# Fitting a helical minibinder to ribosomal protein uL13

This site on bacterial large ribosomal subunit protein uL13 mixes positively charged lysines and arginines with nonpolar methionines, prolines and leucines. A binder has to cover the nonpolar surface without stranding charged groups away from water or a partner.

Target sequence: MTDTYTIDATGKKIGRIATEAARVLMGKHTPSYAPNKAGTTRVSIENASQLSITEGKLRQKEYDRYSGYPGGRSTLRMEEVIEKKGHKEIVRHAVKGMLPKNRLQAPRLKRLTVTD

Starting binder, 69 residues: DNLDLSAEELKAEISRLSAATQSMMDEKFKFMVENEGDDDIAETKQRFLDIIAGMENMTLFLIEQLQAQ

This is the structural model for those sequences.
Amino acid sequence: MTDTYTIDATGKKIGRIATEAARVLMGKHTPSYAPNKAGTTRVSIENASQLSITEGKLRQKEYDRYSGYPGGRSTLRMEEVIEKKGHKEIVRHAVKGMLPKNRLQAPRLKRLTVTD
Amino acid sequence: DNLDLSAEELKAEISRLSAATQSMMDEKFKFMVENEGDDDIAETKQRFLDIIAGMENMTLFLIEQLQAQ
């Protein structure tokens, strides 16, 4: 009885994909929103390797490793994250960044699947 | 804060806060769409997220109070 909402990333910008995924993970696609309900709708973002990214963003956007651990490896550029972990990682990071930081974030992210 | 509310009062507050949360989420998503591609929006995005996180936390707290009755 689990609904799966599929987003095709082909030709779309990462911000649009992340916004749509976050809306669904938070339950905005249904008539009733219930924050105490973990929800059952899963989001599958497919073809992440086919998303549209500008050359400027590839070279300039940076990703932190961990908050609270300054001084170590602190940032990676988007192009480096893609090379090491694939497009799925930047998409997952973008969706996480669209979700409120509270105890609901982790359960919402568990319902997210991203494939290249 | 201490909320000596009846079950009906708790349900009313949960409903009100849930609606306010949905409205804030709509405003955030509208802002994100209107400013797509702009790299200087992180502070505003984070302010929306902090507000929504707080509203969701309060809603969960009220639901827990209702369930304890």

All structures and outcomes here were computed by a structure prediction model, not measured, and real binding may differ.

In the starting binder's first helix, M25 lay against target M26, F29 covered target T19, A22, R23 and M98, and K28 and M32 met target M98. Binder E36, in the connecting loop, paired with target R16. Along the second helix, L49, I52, A53 and L60 followed the target from L99 to L104, while E56 and E64 formed salt bridges with target R108 and R103, respectively.

## Polar positions around the interface

In round 1, Q22D left the ranking about level. Binder Q22 had only grazed target K28, whereas the aspartate formed a salt bridge with it and rested against target Y33. Binder S18, T21 and E56 also reached target P35. These added contacts brought no clear advantage, and the starting design remained the running best.

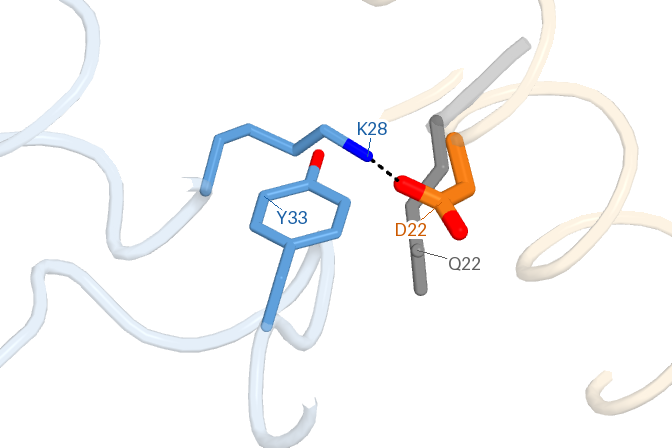
Q22D beside target K28 and Y33, with the old side chain in gray, the new one in orange and target residues in blue. These views use one predicted model apiece and draw its polar contacts as dashes; the text goes by what most predictions agree on, which may be fewer bonds.

Round 2 tried V33E+Q46E, which was predicted to be harmless but no improvement. Binder E46 turned a marginal contact with target K101 into a salt bridge, while E33 only skimmed target R16 and R23. An exposed ion pair may barely repay the cost of displacing water. Neither mutation was kept.

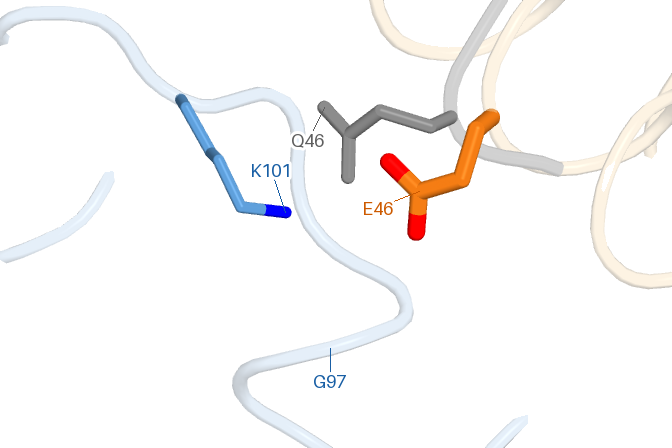
Q46E with target G97 and K101.

E36R+E56F, in round 3, ranked lower and was dropped. Binder E36 had paired with target R16, and E56 had paired with target R108 and hydrogen-bonded to target N102. The variant could not be placed reliably. Losing acidic partners for the arginines is a plausible cause, though the two mutations' effects could not be separated.

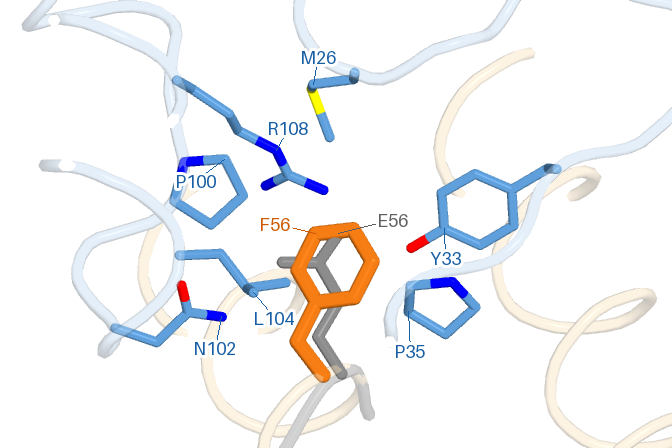
E56F laid onto the earlier design's pose, near target N102, L104 and R108.

Round 4, V33E+A42G, made little difference to the ranking and was set aside. Binder V33 had brushed target R16, but the glutamate held no lasting contact. Binder position 42 had no stable partner as either alanine or glycine.

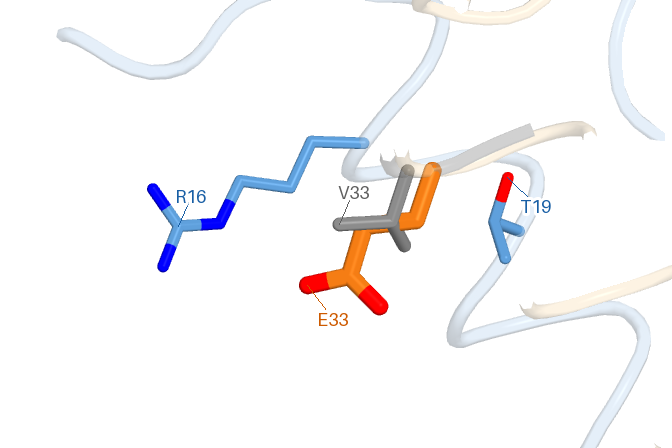
V33E with target R16 and T19.

## The first helix and its contact face

In round 5, M25L ranked higher and became the running best. The binder's methionine had touched target M26, and the leucine extended that contact to target K28 and Y33. Binder S18 and T21 also settled against target P35, and F29 against target K28. A branched, less flexible side chain probably suited the surface formed by the methionine, the tyrosine ring and the lysine's hydrocarbon stem.

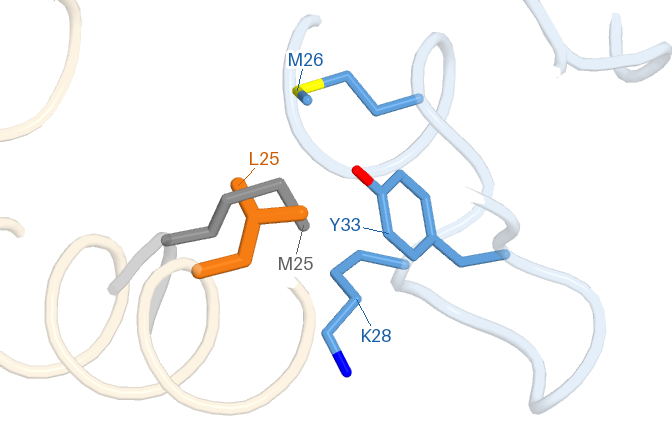
M25L among target M26, K28 and Y33.

The calculation favored V33D in round 6, and it was carried forward. Binder V33 had no lasting contact in the running best, while the aspartate formed a salt bridge with target R23. Glutamate here had brought no gain, so the shorter acid may have positioned its charge better. However, glutamate had been tested only alongside other mutations and before M25L.

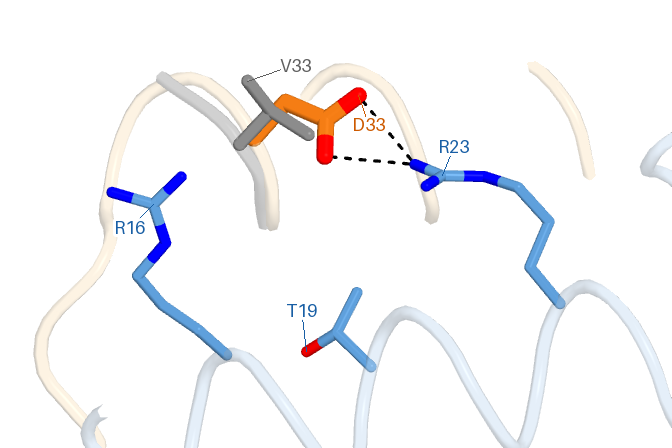
V33D with target R16, T19 and R23.

Round 7, F29H+M32Y, ranked far lower and was discarded. Binder F29 had lain across target T19, R23 and K28, and M32 against target M98. No dependable pose emerged for the variant. Histidine is smaller and more polar than phenylalanine, and tyrosine is bulkier and stiffer than methionine, so either could have spoiled this nonpolar packing.

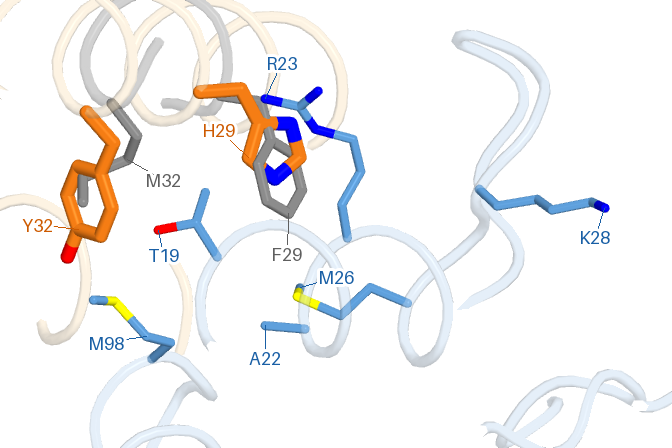
F29H+M32Y with target T19, A22, R23, M26, K28 and M98.

M24L was predicted to be harmless in round 8, without enough change to replace the running best. Neither side chain at binder position 24 engaged the target, which probably explains why the same substitution mattered more one residue along.

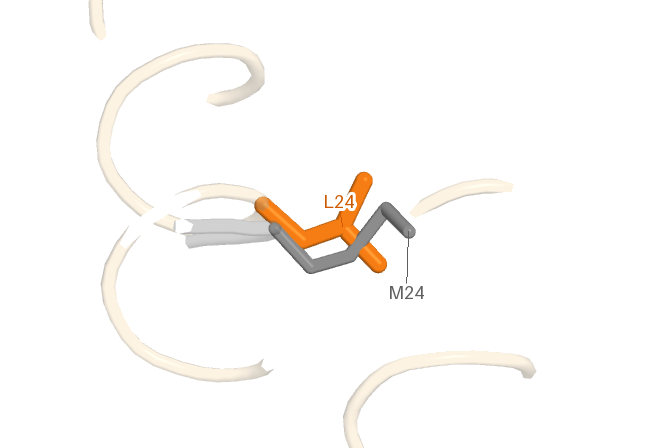
M24L, with no target residue close enough to be drawn.

In round 9, D26K was strongly disfavored and was not kept. Binder D26 had formed a salt bridge with target K28, and with lysine there the model found no convincing placement. The reversal presumably turned attraction into repulsion. Because the mutation came alone, the loss could be traced to this position.

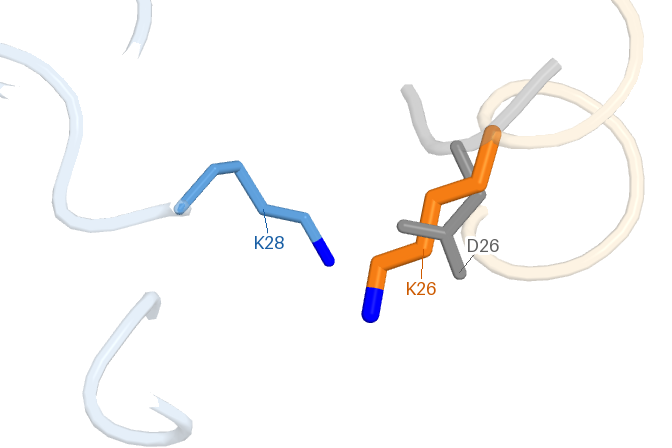
D26K laid onto the earlier design's pose, beside target K28.

Round 10 combined D4G+Q22D, which ranked higher and gave the new running best. Binder position 4 had no stable target contact before or after. D22 kept the glutamine's contact with target Y33 and added a salt bridge to target K28, the partner of binder D26. Since Q22D alone had been neutral in round 1, the gain may have depended on the intervening M25L and V33D, or on D4G.

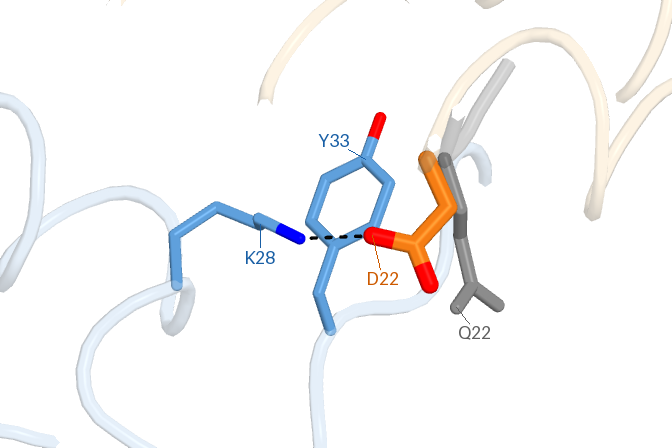
Q22D with target K28 and Y33.

## Across the two helices

E56R+E64V was predicted to be very harmful in round 11 and was rejected. Binder E56 had hydrogen-bonded to target Y33 and N102, touched target P35 and paired with target R108, while binder E64 had paired with target R103. The variant's placement was uncertain. It likely suffered from putting a positive charge near one arginine, leaving the other without its partner, or both.

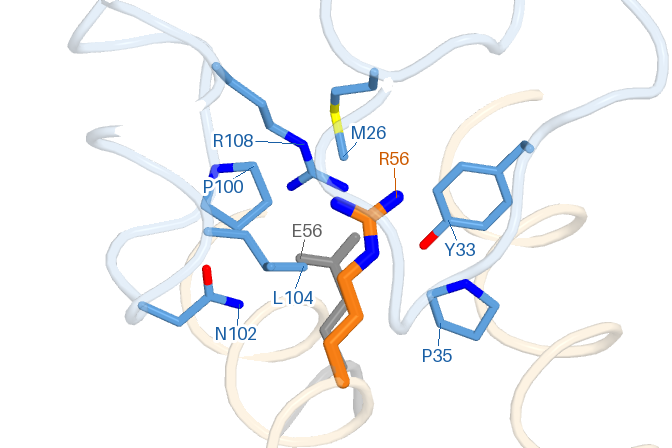
E56R laid onto the earlier design's pose, near target Y33, P35, N102 and R108.

In round 12, E34D ranked about the same, and the running best stood. Binder position 34 made no persistent contact with either acid, and shortening the side chain preserved its charge.

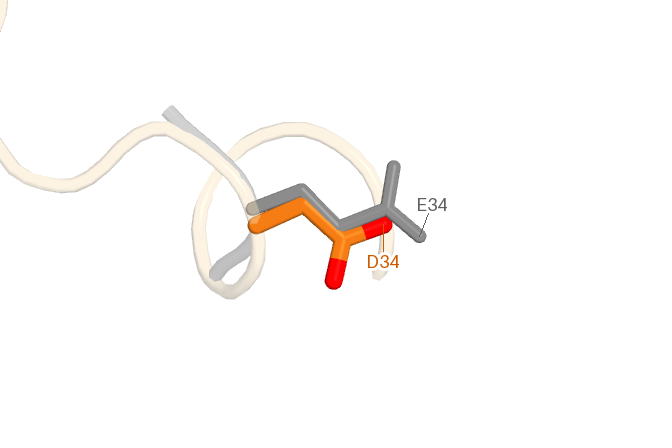
E34D, with no target residue near enough to be shown.

Round 13, F29E+E56V, ranked far lower and was abandoned. Binder F29 had covered target T19, A22, R23 and K28, and E56 had linked target Y33, N102 and R108. The model gave no trustworthy arrangement for the variant. A charge had replaced a packing ring, and a side chain unable to hydrogen-bond had replaced an acid in a polar network. Either mismatch could account for the result.

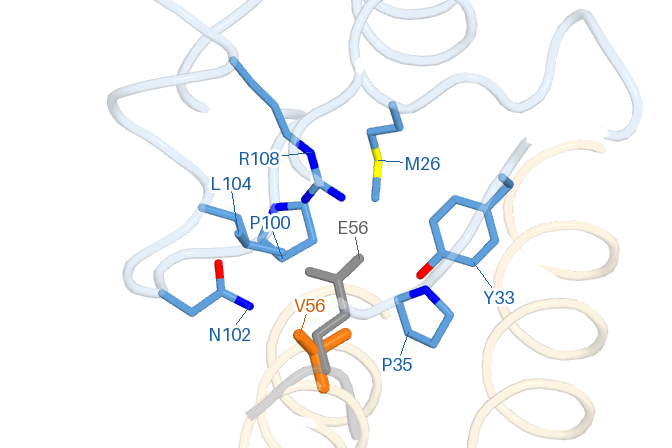
E56V laid onto the earlier design's pose, near target Y33, N102 and R108.

The calculation strongly disfavored F29D+I52R in round 14, leaving the running best unchanged. The pair removed the binder's aromatic ring and the isoleucine that had rested on target P100, and the new contacts could not be read with confidence. Although target R23 and K28 flanked binder position 29, they may have offered mainly their hydrocarbon stems, a poor setting for an acid. I52R could also have been responsible.

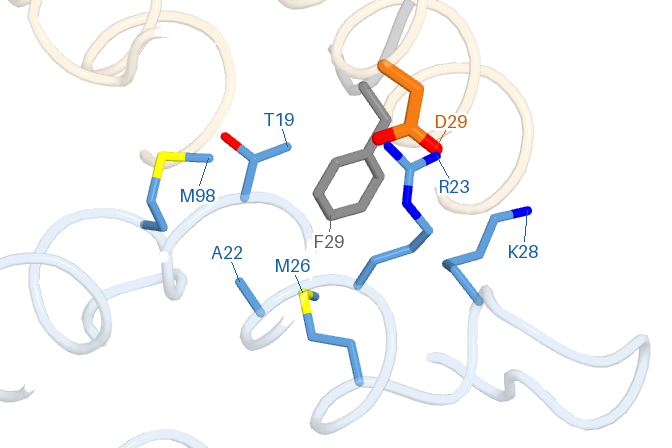
F29D laid onto the earlier design's pose, among target T19, A22, R23, M26, K28 and M98.

In round 15, S23R+K28Y was predicted to be helpful, and both mutations entered the running best. Binder position 23 had no lasting target contact in either form. Binder Y28 hydrogen-bonded to the backbone of target M98, as the lysine had, and binder F29 gained contact with target M26. Tyrosine may have supplied that bond without bringing a positive charge to a basic surface, but neither mutation was tested alone.

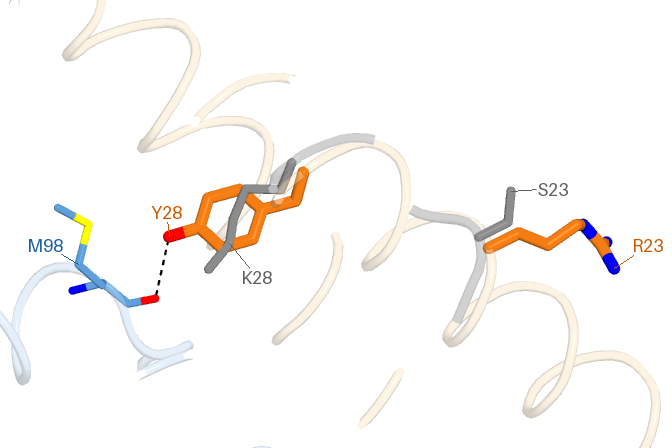
S23R+K28Y with target M98.

E64D, in round 16, ranked lower and was not adopted. The binder's aspartate retained the salt bridge to target R103. Elsewhere, binder D22 gained a backbone hydrogen bond with target K28, but binder T21 and E56 both lost contact with target P35. The shorter acid may have shifted the binder in reaching its partner.

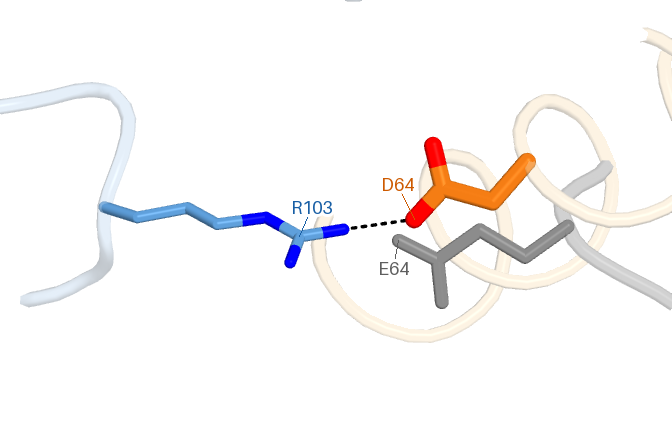
E64D with target R103.

## The whole interface

The best design overall came from round 15. It carried D4G+Q22D+S23R+M25L+K28Y+V33D and ranked far higher than the start, with a confidently predicted interface.

Final sequence: DNLGLSAEELKAEISRLSAATDRMLDEYFKFMDENEGDDDIAETKQRFLDIIAGMENMTLFLIEQLQAQ

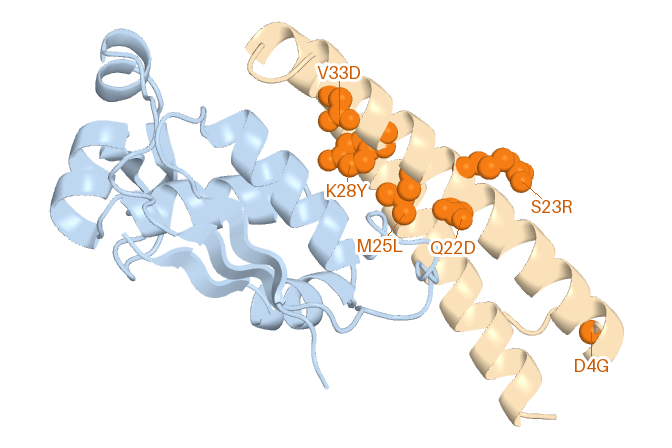
The final complex, with the target in pale blue, the binder in pale orange and side chains that differ from the start as orange spheres.

The predictions favored a nonpolar center bordered by well-placed acids. On the binder's first helix, that meant leucine at 25 against target M26, K28 and Y33, phenylalanine at 29 across the target helix from T19 to M26, and methionine at 32 on target M98. Binder position 28 supplied a hydrogen bond to the M98 backbone, from tyrosine in the best design. On the second helix, nonpolar L49 and I52 covered target P100, and L60 met target L104.

The favored acids were binder D22 and D26 for target K28, D33 for target R23, E36 for target R16, E56 for target R108 and its polar neighbors, and E64 for target R103. Length appeared to matter as well as charge, with aspartate favored at 33 and glutamate at 64, and an extra salt bridge did not always raise the ranking.

The calculations argued against a positive charge at binder position 26 and a shorter acid at 64. Every variant that replaced binder F29 or E56 also ranked lower, usually far lower, although each carried a second mutation. Conservative changes at binder positions 24 and 34, away from the contacts, were tolerated but offered no predicted gain.